Reading a nanobody interface on quinol monooxygenase YgiN

The starting design is a nanobody that rests its CDRs and part of its framework against the strands and helices of YgiN, a quinol monooxygenase from Actinomycetota. All structures and shifts in binding described here come from computation, and no experiment has checked them.

Target sequence: MHVMIRSKVGAEHVERSLELLREVYAELDRVRPERLRYASYQLDDKVTFVAFAEMDGPEVLRPLEAFQRYRAALDEFCEDPPELTMLDEVGSYGFR

Starting nanobody: EVQLVESGGGLVQAGGSLRLSCVASGIDISTRFLAWYRQPPGNERDWVATILKGSIKYADSVKGRFTVSRDNAKNTLYLQMNSLEPEDTATYYCWDYKKDIWGQGTLVTVSS

Computed backbone of the complex, before any changes:
Amino acid sequence: MHVMIRSKVGAEHVERSLELLREVYAELDRVRPERLRYASYQLDDKVTFVAFAEMDGPEVLRPLEAFQRYRAALDEFCEDPPELTMLDEVGSYGFR
Amino acid sequence: EVQLVESGGGLVQAGGSLRLSCVASGIDISTRFLAWYRQPPGNERDWVATILKGSIKYADSVKGRFTVSRDNAKNTLYLQMNSLEPEDTATYYCWDYKKDIWGQGTLVTVSS
């Protein structure tokens, strides 16, 4: 399944959000889950983050402790809850 | 406190149908990222289906046979299972992504 996550953090939380994301990618580099693809992007406004996840089901995320800390922190950092949207893949190029 | 309670499991012959229920308390299921999982005997839990708002995704092994729905008034998630096969024998769980909460499970046994 493919999911897009859109998060808008308060400006005072941007640096901490980036710090937590660095911990997420350090975890991913160490654990190397086989059936997960994950990419994160920061928009030009600096406060909006968009991520894409490709996985069979969401269970691959459960044991990822840095990811869970980041996800929990977004509940405090975002005025509106992170927006999750299910996607249908139309195609991809250069991401594999 | 969040609780999920599965029910509706039982013994059914191959080709039969069952409807599982997951009654939620402490959350509003209408907007939650919820999933059905199953654990075959002696195996790990396998993803079955996910619901988020109006979007539903199914594992390939159950597409066209299983249907997820919900009744917001009863705060209940459903799994309609049709054309059941012996390989569908498992304990079925509902799961709330946000809180990482599982129900206790309901056993489905499909006999040939």
């Amino acid at each position: 399944m493919h999911v897009m996550i859109r998060s808008k953090v308060g400006a005072e939380h941007v640096e901490r959000s980036l710090e937590l994301l660095r911990e997420v990618y350090a975890e991913l580099d160490r654990v190397r889950p086989e059936r997960l693809r994950y990419a994160s992007y920061q928009l030009d406004d600096k406060v909006t983050f968009v991520a894409f996840a490709e996985m069979d089901g969401p269970e691959v995320l459960r044991p990822l402790e840095a990811f869970q800390r980041y996800r929990a922190a977004l509940d405090e950092f975002c005025e509106d809850p992170p927006e999750l949207t299910m996607l249908d893949e139309v195609g991809s190029y250069g991401f594999r | 406190e969040v609780q999920l309670v599965e029910s509706g499991g039982g013994l059914v012959q191959a080709g039969g149908s069952l409807r599982l229920s997951c009654v939620a308390s402490g959350i509003d299921i209408s907007t939650r990222f919820l999933a059905w999982y199953r654990q075959p005997p002696g195996n790990e839990r396998d993803w079955v289906a996910t619901i988020l708002k109006g979007s539903i995704k199914y594992a390939d092994s159950v597409k066209g046979r299983f249907t997820v729905s919900r009744d917001n008034a009863k705060n209940t998630l459903y799994l309609q299972m049709n054309s059941l096969e012996p390989e569908d024998t498992a304990t079925y769980y509902c799961w709330d992504y946000k809180k990482d909460i599982w129900g206790q499970g309901t056993l489905v046994t499909v006999s040939s």

Numbering runs sequentially along each chain and follows no antibody scheme. The binder's Phe33 (CDR1) and Thr50, Leu52, Ser55 and Lys57 (CDR2) cover a hydrophobic strand patch formed by the target's Met1, Leu84 and Met86, with Lys57 also pairing with target Asp88. In the framework, Trp47 lies across target Met1 and Asp56 to Pro58, while Tyr37 hydrogen-bonds to target Glu59. CDR3 faces the helices: Trp95 touches target Pro58 and Arg62, Asp100 forms a salt bridge with Arg62, and the backbone at Tyr97 and Lys98 hydrogen-bonds to target Arg71.

Each mutant is built on the incumbent, the best design so far, and compared with it. Replacements are always in the binder.

1. Leu52Tyr lowers predicted affinity. This CDR2 leucine sits against the target's Leu84, and with tyrosine there the model cannot place the binder reliably. The longer, rigid ring may fit the patch poorly, but there are no dependable new contacts to confirm that.

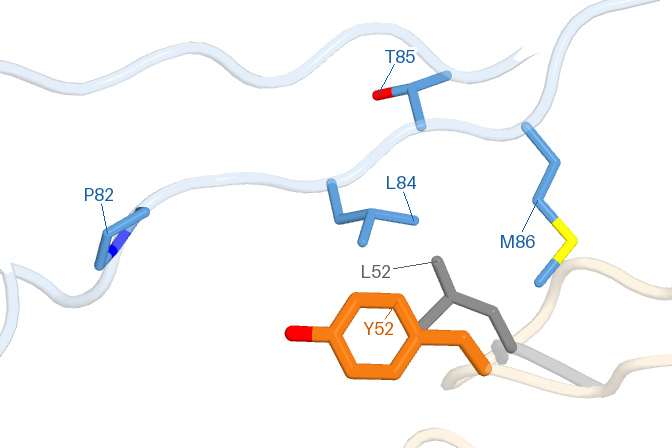
Leu52Tyr near target Leu84 and Met86, with the old side chain in gray, the new one in orange and target residues in blue. The close-ups each come from a single predicted structure, whose polar contacts are dashed; the text counts only contacts that most of the models share.

2. With Lys57Arg, also in CDR2, predicted affinity rises. Arginine keeps lysine's packing on target Met1 and Met86 and its salt bridge to Asp88, and adds a hydrogen bond to the backbone of target Leu87. Its broad guanidinium group can serve neighboring acceptors at once, which probably outweighs the loss of the Lys98 backbone bond to target Arg71. This mutant becomes the incumbent.

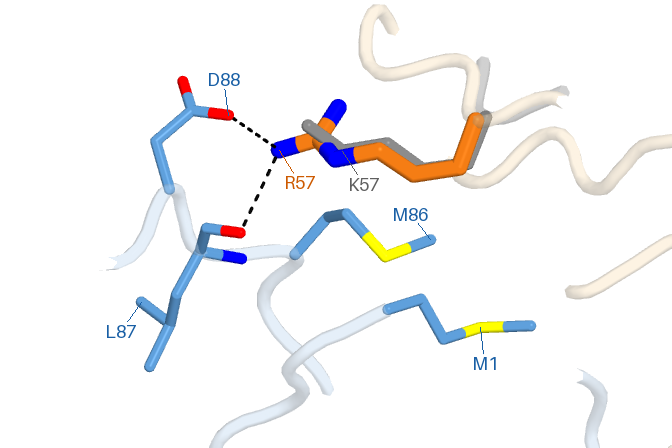
Lys57Arg with target Met1, Met86, Leu87 and Asp88.

3. Trp95Tyr sends predicted affinity sharply down. The CDR3 tryptophan lies against target Pro58 and Arg62, and the mutant has no trustworthy pose. A broad indole suits both a proline ring and an arginine side chain, and tyrosine presumably covers too little of them.

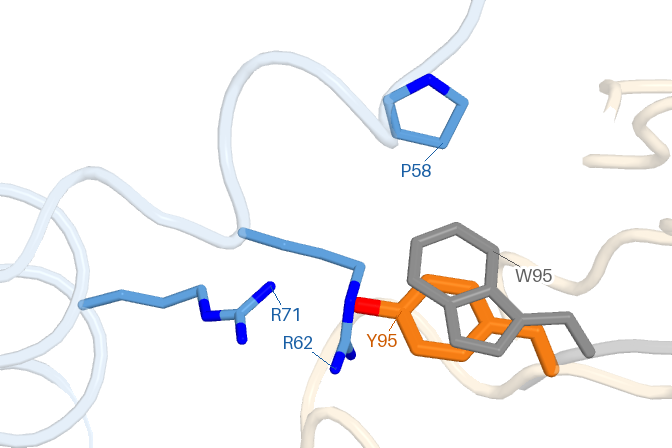
Trp95Tyr with target Pro58, Arg62 and Arg71.

4. Predicted affinity falls steeply with Thr50Asp. The CDR2 threonine rests on target Met1, whereas the aspartate mutant cannot be docked with confidence. A likely cause is the cost of burying a carboxylate against a nonpolar side chain.

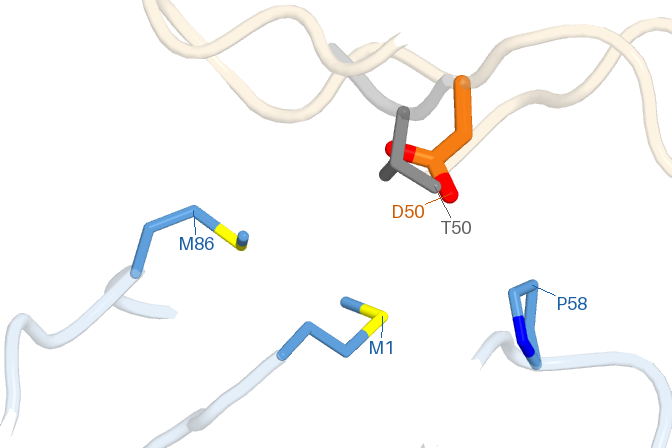
Thr50Asp with target Met1, Pro58 and Met86.

5. Tyr97Thr, in CDR3, leaves predicted affinity about level. Threonine gives up the ring's packing on target Arg71, keeps the backbone hydrogen bond to it and touches target Pro58, while Trp95 gains contact with target Glu59. The trade looks even, suggesting that the aromatic ring is dispensable. Tyr97 stays for now.

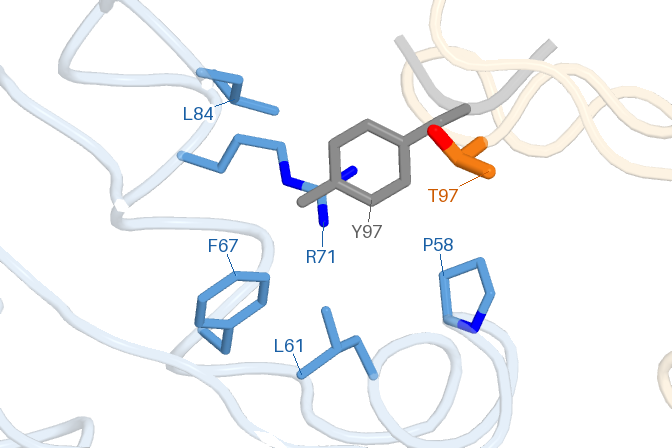
Tyr97Thr with target Pro58, Leu61, Phe67, Arg71 and Leu84.

6. For Thr50Ile, predicted affinity falls. Isoleucine retains the contact with target Met1 and reaches Pro58, and Trp47 and Leu52 pick up contacts too. However, the binder's Arg57 loses its packing on Met1, and its Asp46 comes close to the like-charged target Glu59. The extra bulk may nudge the binder into a poorer register, so added contacts need not mean a better fit.

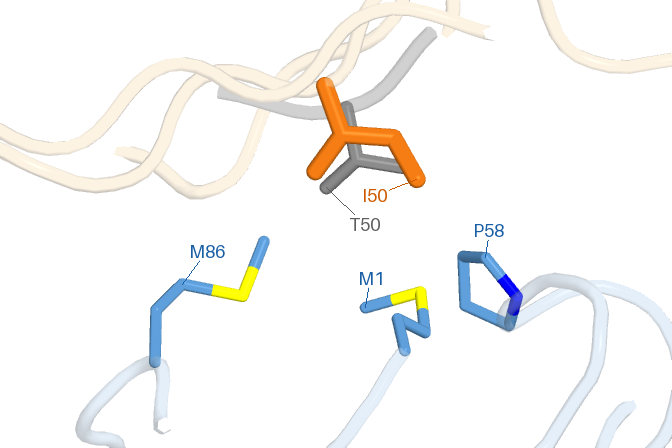
Thr50Ile with target Met1, Pro58 and Met86.

7. Arg57Asn brings a large fall in predicted affinity. No reliable pose remains to replace the one in which arginine engages target Met1, Met86, Leu87 and Asp88. Asparagine is short and neutral, so it cannot form the salt bridge and probably cannot span those residues.

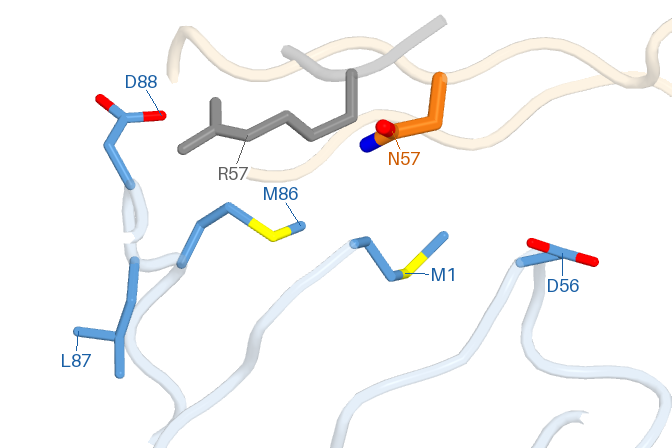
Arg57Asn with target Met1, Asp56, Met86, Leu87 and Asp88.

8. Tyr97Val raises predicted affinity. Valine leaves target Arg71 altogether, backbone bond included, and settles against Pro58, while Trp95 again gains target Glu59. Threonine has nearly the same shape and merely breaks even, which suggests that a methyl suits this spot better than a hydroxyl. The incumbent now carries Lys57Arg/Tyr97Val.

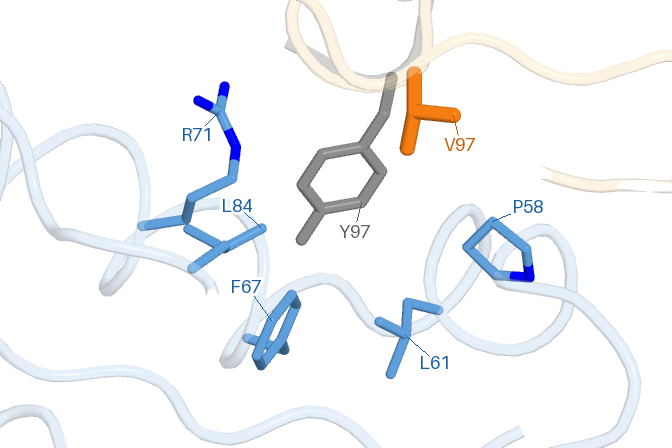
Tyr97Val with target Pro58, Leu61, Phe67, Arg71 and Leu84.

9. On this incumbent, Leu52Tyr cuts predicted affinity heavily. Leucine's contact with target Leu84 again gives way to an uncertain pose. The replacements at 57 and 97 apparently do nothing to accommodate the ring.

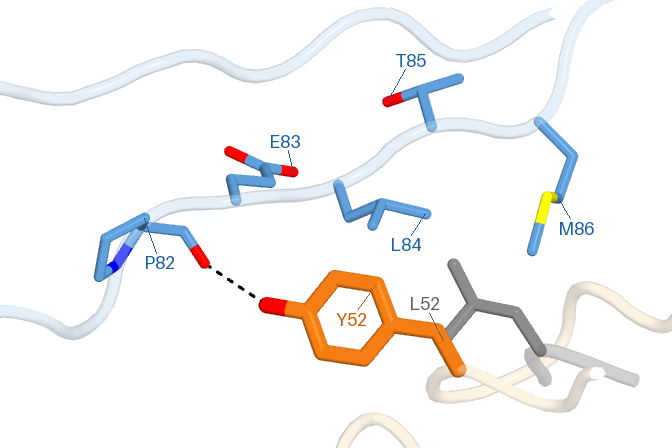
Leu52Tyr with the target stretch from Pro82 to Met86.

10. Predicted affinity rises with Phe33Met in CDR1. Phenylalanine packs against target Met1, Pro58, Leu84 and Met86, while methionine only grazes Met1, Val3, Leu84 and Met86. These lighter contacts do not explain the gain, though a flexible chain might ease crowding. Met33 joins the incumbent.

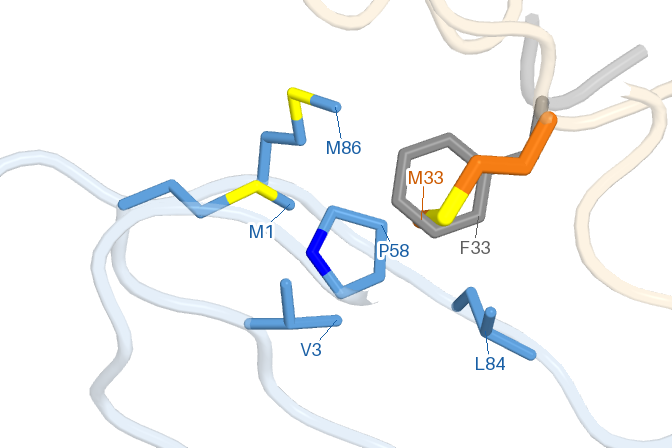
Phe33Met with target Met1, Val3, Pro58, Leu84 and Met86.

11. Ile51Ala makes no real difference to predicted affinity. This CDR2 isoleucine just brushes target Met86, and alanine makes no lasting contact. The position seems to contribute little to the interface, and Ile51 is retained.

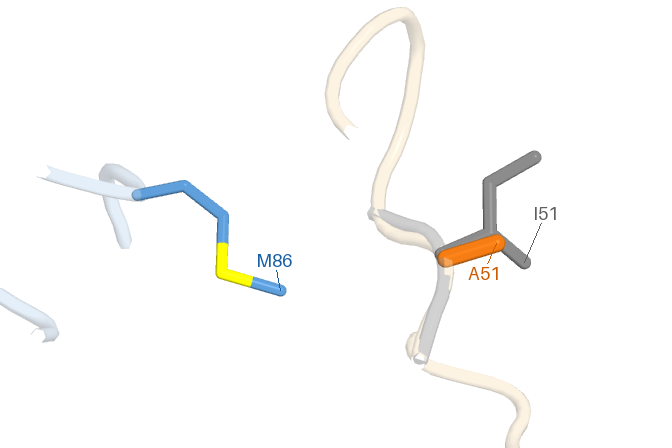
Ile51Ala with target Met86.

12. With Met33 in place, Leu52Tyr makes predicted affinity fall a long way. This time there is a pose to inspect: leucine touches both target Leu84 and Met86, but tyrosine keeps only Leu84. New packing by Met33 on Leu84 and by Asp100 on target Arg62 does not compensate. A compact aliphatic side chain appears to nest here better than a flat ring.

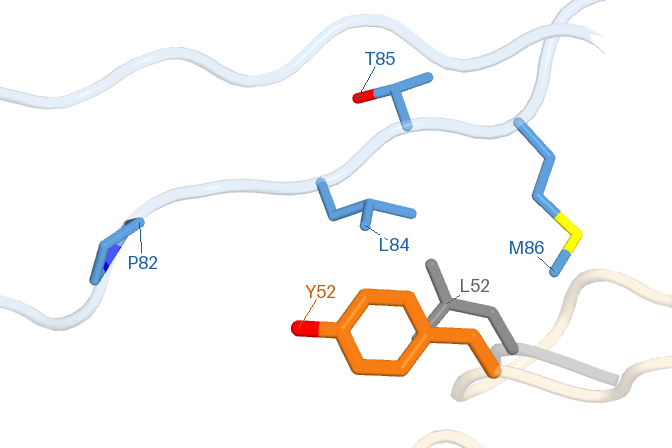
Leu52Tyr with target Pro82, Leu84, Thr85 and Met86.

13. Predicted affinity holds steady with Leu34Met. Neither side chain at this CDR1 position stays in touch with the target, as expected for a residue that usually points into the nanobody core. Asp100 gains packing on target Arg62 to no evident benefit, and the incumbent stands.

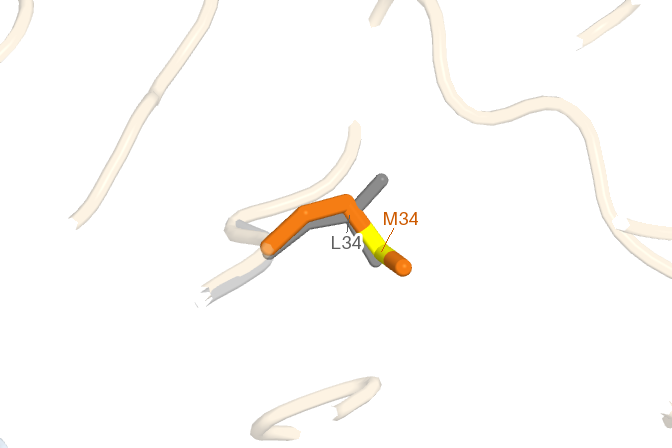
Leu34Met, with no target residue near enough to draw.

14. Arg57Tyr causes predicted affinity to plunge. Arginine's salt bridge, backbone bond and methionine packing give way to a complex that cannot be modelled confidently. Since both a large and a small neutral residue lose heavily, while lysine is workable, positive charge reaching toward target Asp88 is probably what counts.

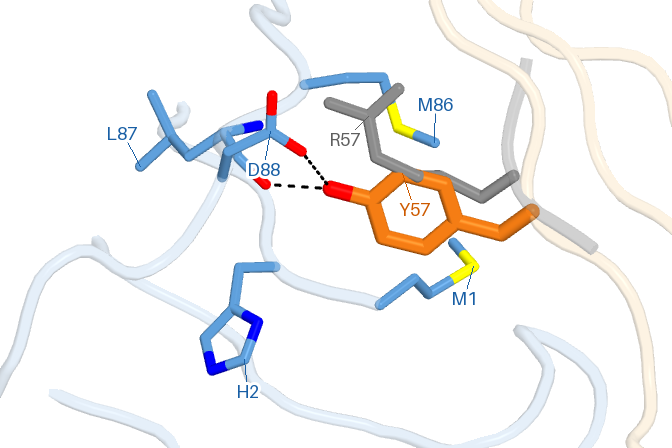
Arg57Tyr with target Met1, His2, Met86, Leu87 and Asp88.

15. Leu52Ile barely moves predicted affinity. Isoleucine preserves the packing on target Leu84 and Met86, and Met33 gains contact with target Pro58. Size and aliphatic character seem to matter more here than where the chain branches. Leu52 remains.

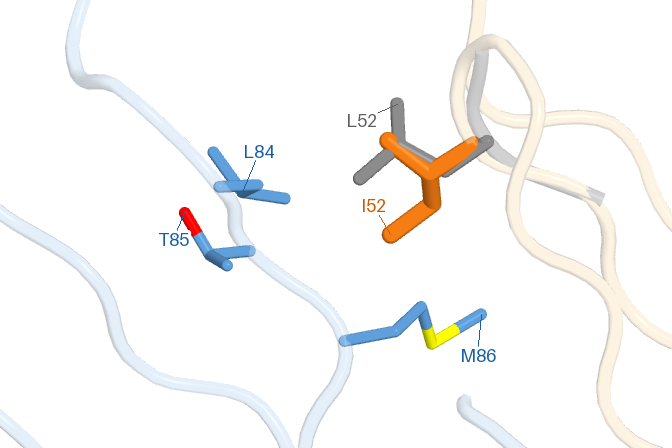
Leu52Ile with target Leu84, Thr85 and Met86.

16. With Lys98Tyr in CDR3, predicted affinity falls markedly. In the incumbent, lysine forms a salt bridge with target Asp75. Tyrosine hydrogen-bonds to Asp75 instead and packs on it, Arg71 and Pro82. Met33 and Leu52 add contacts with the target's strands, but Trp47 loses target Met1. The missing charge pair, perhaps with that shift at Trp47, seems to cost more than the new packing returns.

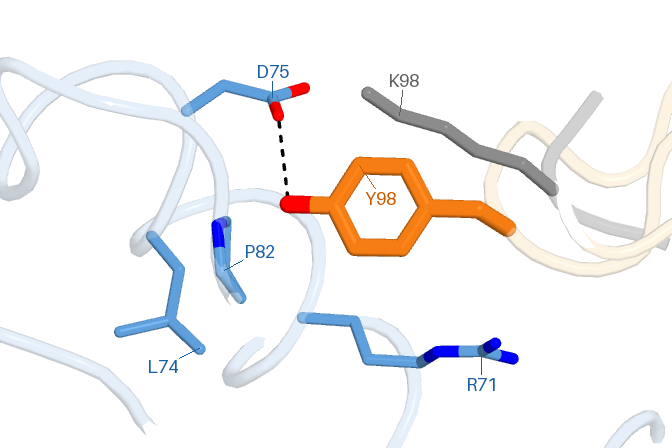
Lys98Tyr with target Arg71, Leu74, Asp75 and Pro82.

The best design overall is Phe33Met/Lys57Arg/Tyr97Val. Its predicted affinity is far above that of the start, although its interface is modelled with only moderate confidence.

Final nanobody: EVQLVESGGGLVQAGGSLRLSCVASGIDISTRMLAWYRQPPGNERDWVATILKGSIRYADSVKGRFTVSRDNAKNTLYLQMNSLEPEDTATYYCWDVKKDIWGQGTLVTVSS

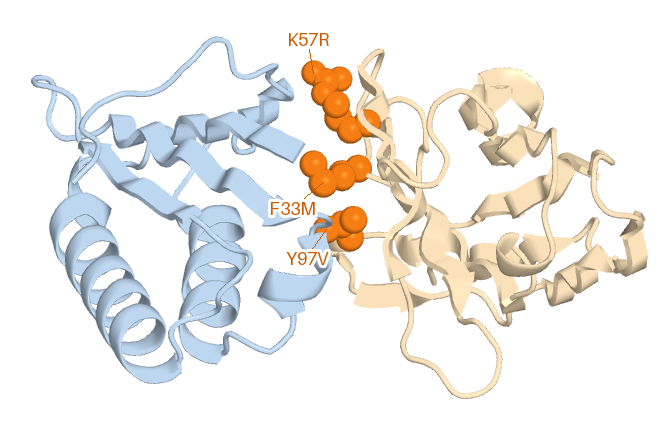
The final complex, with the target in pale blue, the binder in pale orange and the side chains that differ from the start as orange spheres.

For this target, the predictions favor a snug nonpolar center bordered by charge pairs. Over the target's Met1, Leu84 and Met86, they prefer a small, uncharged threonine at binder position 50, leucine or isoleucine at 52, and methionine over phenylalanine at 33. Around target Pro58, they favor the broad tryptophan at 95 and a compact valine at 97. At the edges, they favor arginine at 57 for target Asp88 and the Leu87 backbone, and lysine at 98 for target Asp75. The binder's Tyr37, Trp47, Ser55 and Asp100 also hold contacts in the final model, but their importance is untested.

The predictions weigh against aspartate or the bulkier isoleucine at 50, tyrosine at 52 or 95, and trading the positive charge at 57 or 98 for a neutral side chain, even one that touches more of the target.